The nanobody covers one face of a helix on the ribosome-associated translation inhibitor RaiA, together with the loop that leads into it, a surface where acidic side chains alternate with small hydrophobic patches. Nothing here has been assayed: the structures and every effect on binding are a model's predictions.

Target sequence: MKTQIVFRHLKPNAELHDAAIMEADNLEKFYDGITSKTIEFTNETDTEKVVKFTVQVQGTTLVASDSSENFQKSLAEASDKMIRQIKKWKTKNNKNS

Starting nanobody: QVQLVESGGGLVQAGGSLRLSCAASGRISSNYSAGWYRQAPGKQRELVAAIYSSGSIFYGDFVKGRFTISRGNAKNTVYLQMNSLSVEDTAVYYCAARDVGRGGPSGLGEKYVDYWGQGTQVTVSS

Folding the sequences together gives this model.
């Protein structure tokens, strides 16, 4: 299992990296068959801080993103979207049983 | 009851290399994050490099490709290979570990660190 954190148009930031790792770990509570996770921080503008999750589940790629004026907020909202996608994917694929 | 023991620090000329080692004495779980902090006089302590329990690796912006963090074969040892050293790298280097097997966050921010080494001095002369 692999987690990758990417920073685009901003310097590597230890606090954001830790926060991303913690959100990536949290996804495993919702499905233990995740094979890889990538979280990308993109500084588009001063008011547009984008976070994108790309998550692999049994050959399927799930993608969620959010943007706001603050990376911590964008990270939290993108994570919530990814959790909802994982739950929806599990139900559609009968992984809850 | 885990003690981190650093080695490999010392005096080196600019452009030179050093390899720092950190070995855990005692029992740390197989699920841990580890890394290196440094603190220069008059500056705040900063994360240099980390290797997380997930396999993710972080380097501070100032590293600029010069340093490499790795785990040893014994899994209780972490190395920091430091190349192309400059006087700005002069600092006390601290090994840090977060035992994720004990529960809680896997991050290596200072507030999450379970174990600190005593520090090893790195001095880079011009």

Numbering runs sequentially along each chain rather than by an antibody scheme. The target's loop supplies K11, P12 and N13, and its helix supplies A14, E15, H17, D18, I21, M22 and D25. In the binder's CDR2, Y52 rests on H17 and I21 and hydrogen-bonds to D18, S56 hydrogen-bonds to H17, and F58 lies across the junction of loop and helix. From the framework, L47 meets A14, while D61 sits against K11 and P12 and forms a salt bridge with the lysine. In CDR3, L108 and G109 make backbone hydrogen bonds to D18, P105 and Y112 lean on M22, and S106 hydrogen-bonds to D25. This design is the running best to begin with.

The first variant makes the CDR2 edit Y52Q, and the predicted effect is strongly negative. Tyrosine offers a ring to target H17 and I21 as well as a hydroxyl to D18. Glutamine can hydrogen-bond but has no comparable flat surface, which may be why the model finds no reliable way to dock this variant.

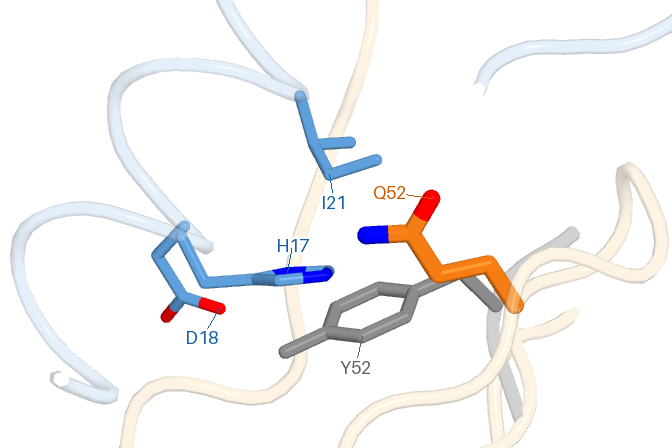
Y52Q laid onto the earlier design's pose, with the old side chain in gray, the new one in orange and target H17, D18 and I21 in blue. Only one of the repeated predictions is pictured each time, with dashes for its possible hydrogen bonds; only those that persist from model to model count as bonds in the text.

With Y52N, computed binding goes down sharply. Asparagine carries the same amide on a shorter stem, so it probably struggles both to cover target I21 and to reach D18. The complex is too uncertain to say what it touches.

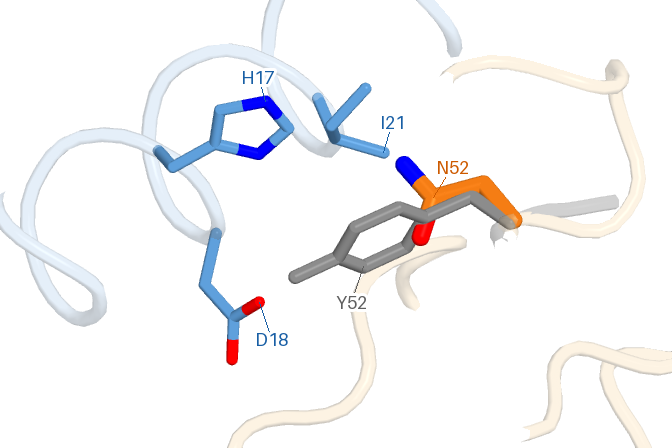
Y52N laid onto the earlier design's pose, beside target H17, D18 and I21.

G107K, in CDR3, is predicted to weaken binding greatly. The glycine only grazes target D18 and M22, and although a lysine might seem suited to an acidic helix, no dependable complex emerges. The loop may need the small size or backbone freedom of glycine here.

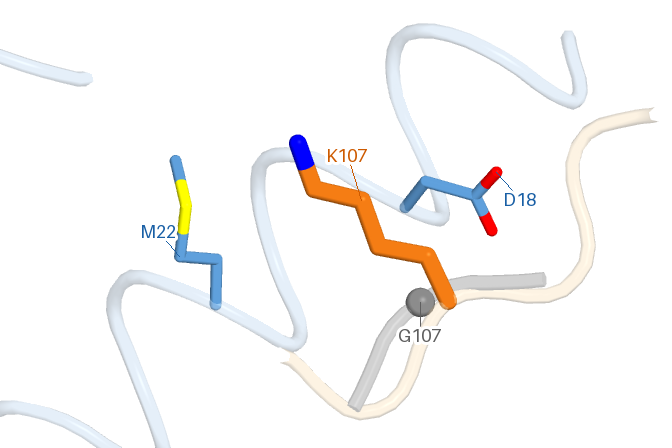
G107K with target D18 and M22.

G107Y is computed to be highly unfavorable, and the binder's placement is again uncertain. A charged chain and an aromatic ring now fare alike where glycine makes hardly any contact. That suggests a problem of room or loop shape more than of side-chain chemistry.

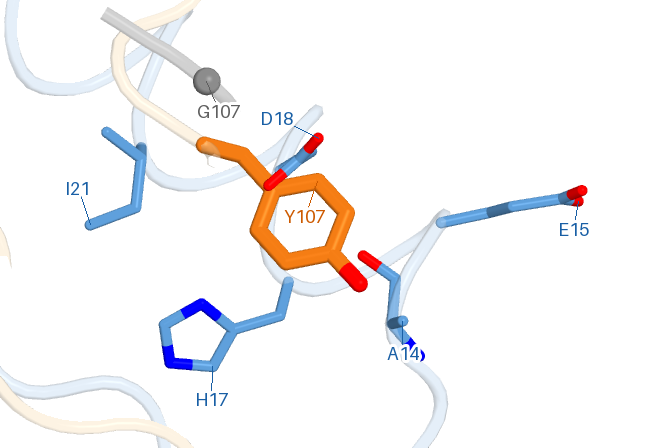
G107Y laid onto the earlier design's pose, near target A14, E15, H17, D18 and I21.

The next variant pairs Y52E with Y112L in CDR3, and computed binding goes down a long way. It removes the ring on target H17 and I21 and the ring on M22, and would bring a negative charge near D18. Any of these could hurt, but with simultaneous edits and no trustworthy structure the blame cannot be divided.

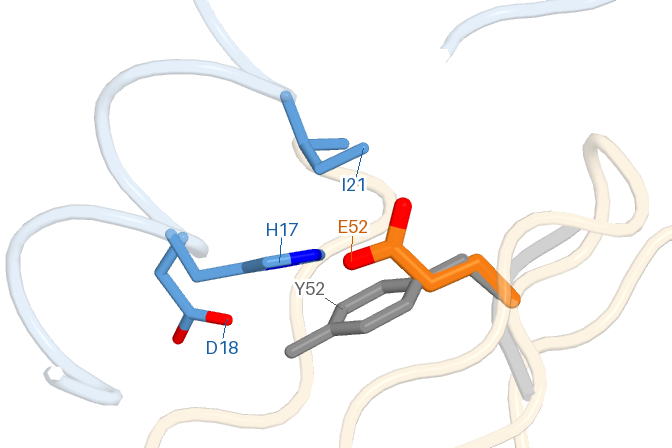
Y52E laid onto the earlier design's pose, with target H17, D18 and I21.

For I57S together with Y112T, the predicted effect is negative. Binder I57, in CDR2, only brushes target H17, whereas Y112 lies against M22, a typical pairing of an aromatic ring with methionine. Threonine would cover less of that side chain, but the variant has no settled binding mode, and the serine may also contribute.

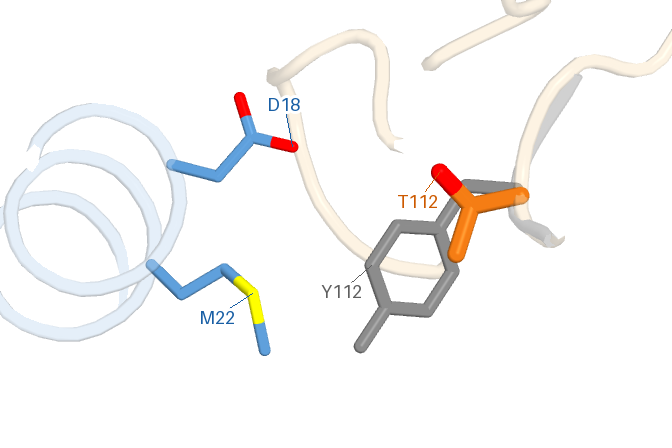
Y112T laid onto the earlier design's pose, next to target D18 and M22.

Y52V is predicted to weaken binding severely. Valine is hydrophobic, which in principle suits target I21, but it is short and has nothing to offer D18. The model cannot place this binder with confidence, so hydrophobic character alone appears insufficient to replace the tyrosine.

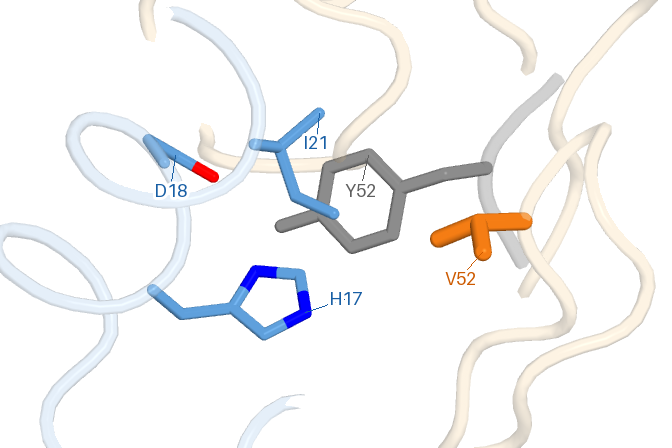
Y52V with target H17, D18 and I21.

The CDR3 edit L108I is computed to be favorable. Both isomers make the backbone hydrogen bond to target D18, and the differences show up elsewhere: binder Y52 now packs against D18, while S56 loses its hydrogen bond to H17. Isoleucine branches closer to the backbone and may restrain the loop in a way that seats the binder better. L108I is carried forward in the new running best.

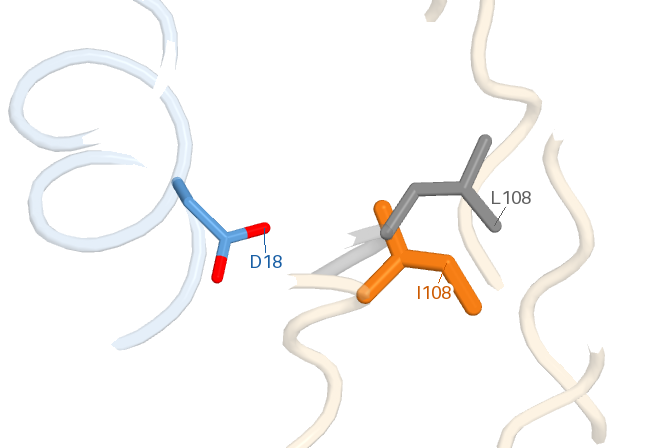
L108I with target D18.

Adding G109T next door makes computed binding go up. Glycine contributes only a backbone hydrogen bond to target D18. Threonine keeps it, adds a side-chain hydrogen bond to the same aspartate, and fits against A14, E15 and D18. Its hydroxyl and methyl seem well matched to a spot that is part acidic and part nonpolar. Elsewhere, binder S56 regains its bond to H17 and L47 comes off A14. The running best now carries L108I and G109T.

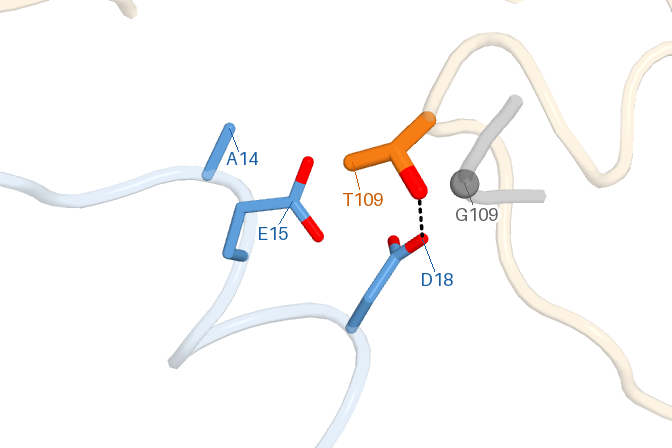
G109T with target A14, E15 and D18.

Y59P in CDR2, combined with S106M in CDR3, has a strongly negative predicted effect. Methionine trades the serine's hydrogen bond to target D25 for packing against I21 and D25. Position 59 remains at the fringe of target P12, but binder D61 loses its packing there. Proline could distort the strand next to F58, or methionine could be too bulky; this variant does not distinguish the two.

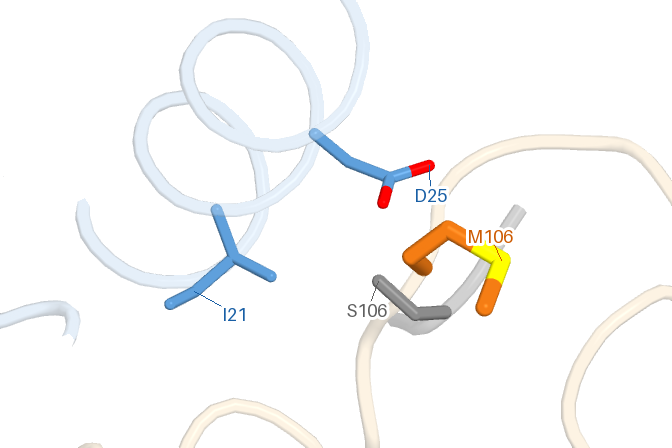
S106M with target I21 and D25.

I108Y is computed to be very unfavorable. The isoleucine's contact with target D18 is a backbone hydrogen bond, which tyrosine could in principle keep, yet no convincing complex is found. A large ring may simply not fit while the loop sits close to the helix.

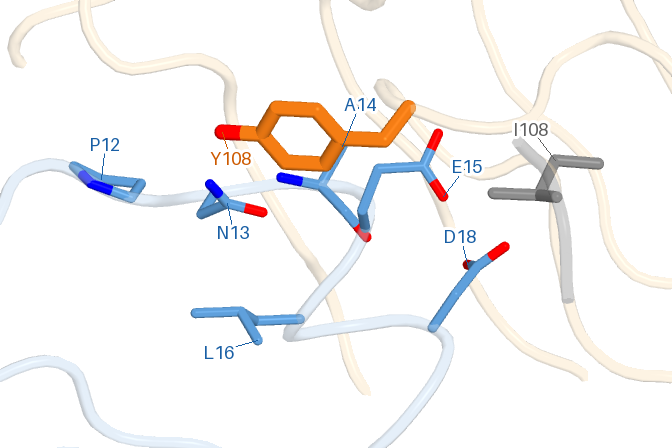
I108Y laid onto the earlier design's pose, among target P12, N13, A14, E15, L16 and D18.

When F58W and Y112L are made together, computed binding goes down steeply. Binder F58 nestles against target P12, N13, A14 and H17, where an indole may be too large, and leucine at 112 takes the ring away from M22. The new contacts cannot be read reliably. Each variant that replaces Y112 has fallen behind, though always in the company of another edit.

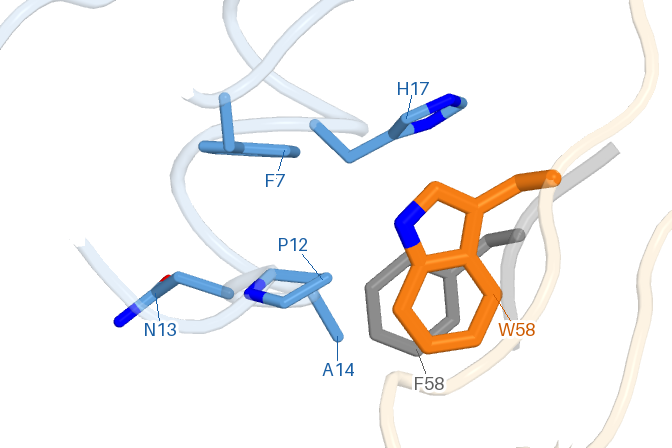
F58W with target F7, P12, N13, A14 and H17.

The CDR3 pair S106A and D114Q is predicted to strengthen binding. Alanine gives up the hydrogen bond to target D25 and only skims I21, M22 and D25, while binder P105 loses its packing against M22. Position 114 has no persistent target contact before or after, so the contacts do not explain the gain. Removing a negative charge might help against an acidic surface, but neither edit is tested alone. Both join L108I and G109T in the running best.

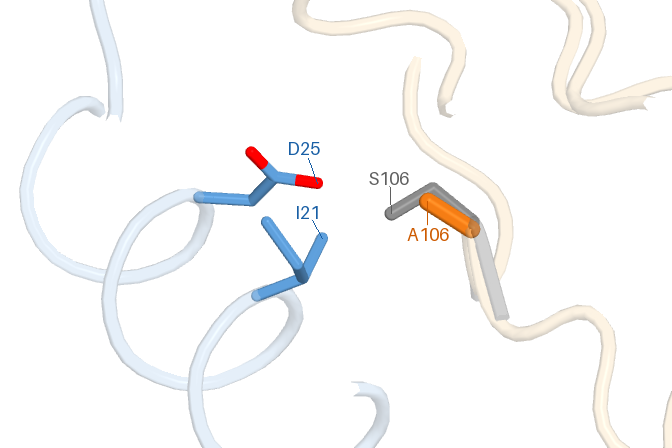
S106A with target I21 and D25.

On this background, the predicted effect of Y52S is large and negative. The tyrosine by now covers target H17, D18 and I21 while still hydrogen-bonding to D18. Serine retains a hydroxyl but holds it much nearer the backbone, probably out of reach, and the model no longer settles on a bound arrangement.

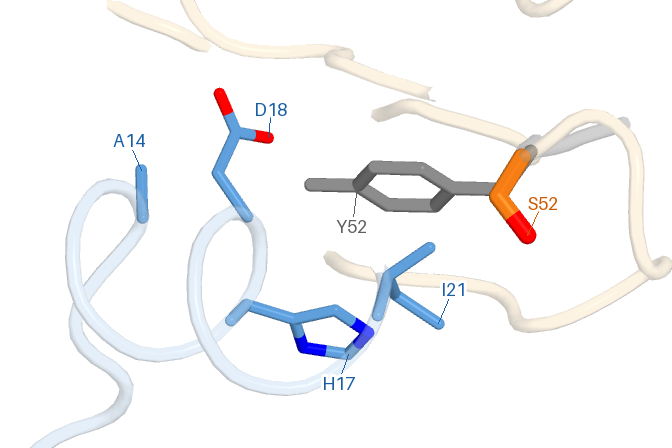
Y52S laid onto the earlier design's pose, with target A14, H17, D18 and I21.

Y52W with I57H is computed to be strongly unfavorable. Tryptophan reproduces the tyrosine's contacts with target H17, D18 and I21, hydrogen bond included, and histidine at 57 stays as marginal to H17 as isoleucine. The losses lie farther off, with binder F58 slipping from H17 and D61 from P12. The larger ring may shift this side of the binder, although the histidine could equally be responsible.

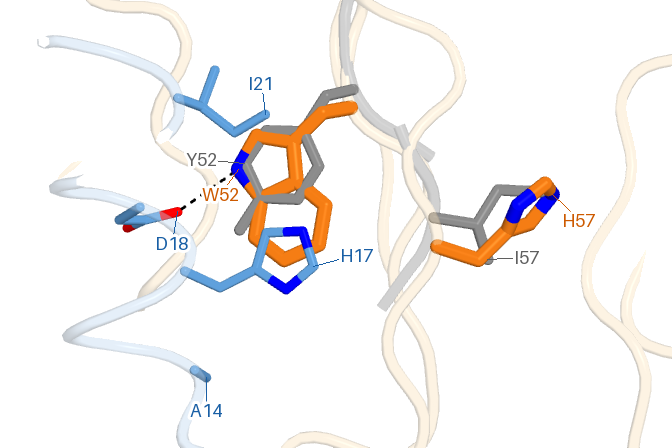
Y52W and I57H with target A14, H17, D18 and I21.

Y52V is tried again, now on the current running best, and computed binding goes down heavily. As before, the tyrosine's packing and its bond to target D18 give way to an ill-defined complex. The accumulated CDR3 edits apparently cannot make up for losing that side chain.

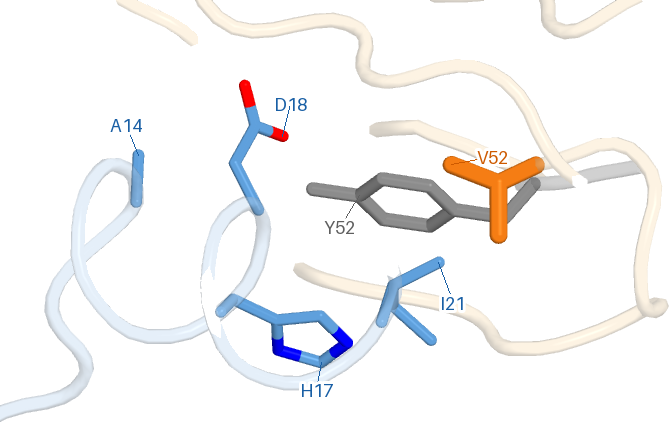
Y52V laid onto the earlier design's pose, beside target A14, H17, D18 and I21.

T109L is predicted to weaken binding by a wide margin. Leucine still lies against target A14, E15 and D18 and keeps the backbone hydrogen bond, and binder P105 even returns to M22. What disappears is the side-chain hydrogen bond to D18. This points to the threonine hydroxyl as valuable, though leucine's greater bulk beside the acidic residues may cost something too.

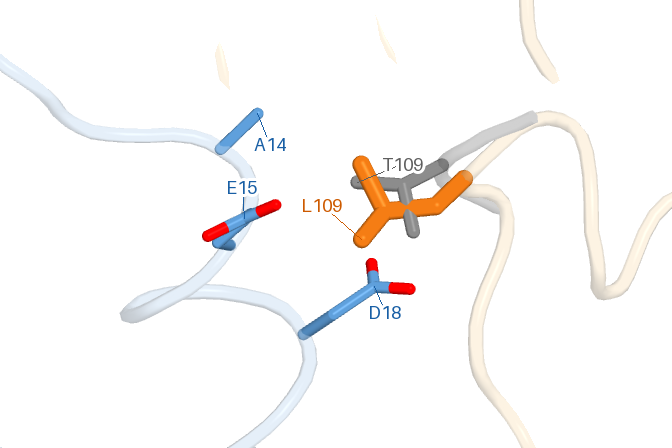
T109L with target A14, E15 and D18.

For F58S, the predicted effect is strongly negative. Serine is too small and polar to fill the place of a ring spanning target P12, N13, A14 and H17. No credible docking remains, which suggests that this packing helps hold the binder at the start of the helix.

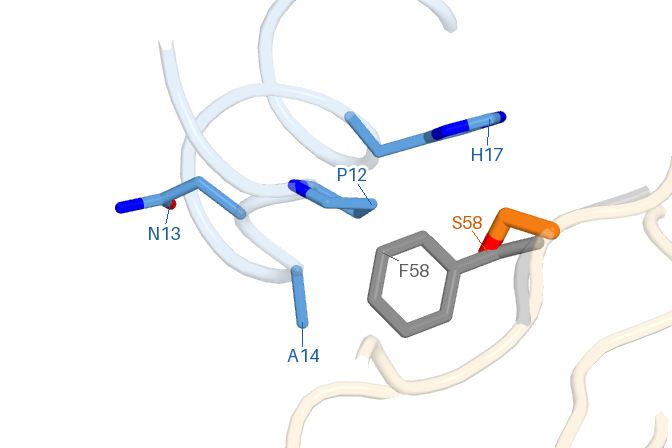
F58S laid onto the earlier design's pose, with target P12, N13, A14 and H17.

I108L restores the original leucine and is computed to be highly unfavorable. The backbone hydrogen bond to target D18 persists and binder P105 regains M22, but Y52 no longer packs against D18. That packing arrives with isoleucine and leaves with it, supporting the idea that position 108 acts indirectly, through how the binder closes around the aspartate.

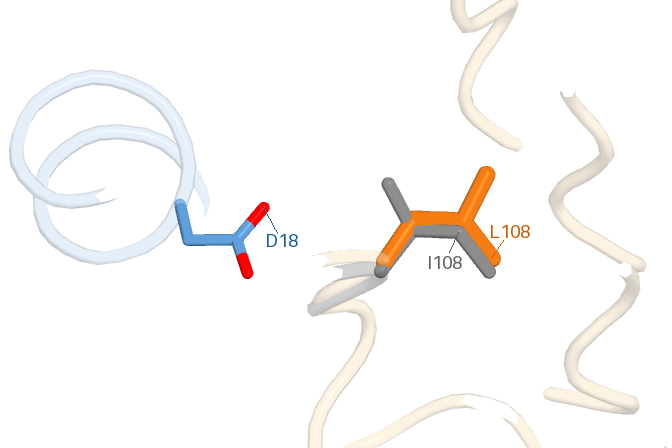
I108L with target D18.

The best design overall carries S106A, L108I, G109T and D114Q. Its computed binding is far better than that of the starting nanobody, and its interface is predicted with confidence.

Final nanobody: QVQLVESGGGLVQAGGSLRLSCAASGRISSNYSAGWYRQAPGKQRELVAAIYSSGSIFYGDFVKGRFTISRGNAKNTVYLQMNSLSVEDTAVYYCAARDVGRGGPAGITEKYVQYWGQGTQVTVSS

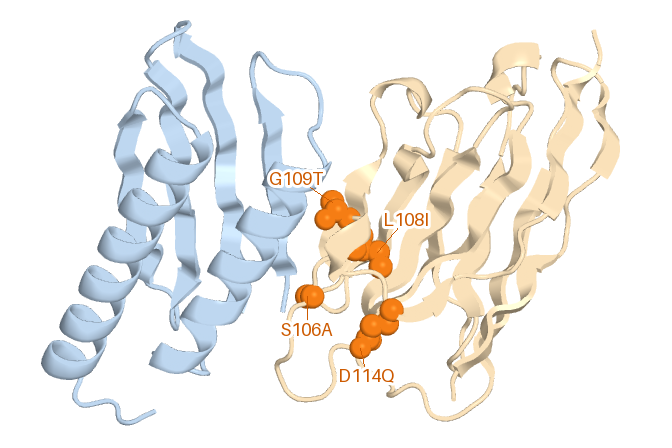
The whole final complex, with the target in pale blue, the binder in pale orange and the side chains that differ from the start as orange spheres.

The predictions favor a binder organized around target D18. Binder Y52 hydrogen-bonds to it while covering H17 and I21, positions 108 and 109 make backbone hydrogen bonds to it, and T109 adds a small hydroxyl-bearing side chain that also fits against A14 and E15. Isoleucine is preferred at 108 over leucine or tyrosine, and glycine at 107 over lysine or tyrosine. Around this center, the favored design keeps a phenyl ring at 58 where the target's loop meets its helix, S56 bonded to target H17, and D61 against K11 and P12, though without the starting salt bridge. An aromatic residue at 112 over target M22, alanine at 106 and glutamine at 114 are also favored, on the weaker evidence of paired edits.

The predictions argue against small or nonaromatic replacements at binder position 52, serine at 58, bulk at 107, a ring at 108 and leucine in place of the hydroxyl-bearing 109. Tryptophan at 52 or 58 and proline at 59 also deserve caution, although each appears only alongside another edit. Extra packing toward target M22 and D25 does not rescue any variant that gains it, so the model appears to care most about a close fit around D18, flanked by aromatic rings of suitable size.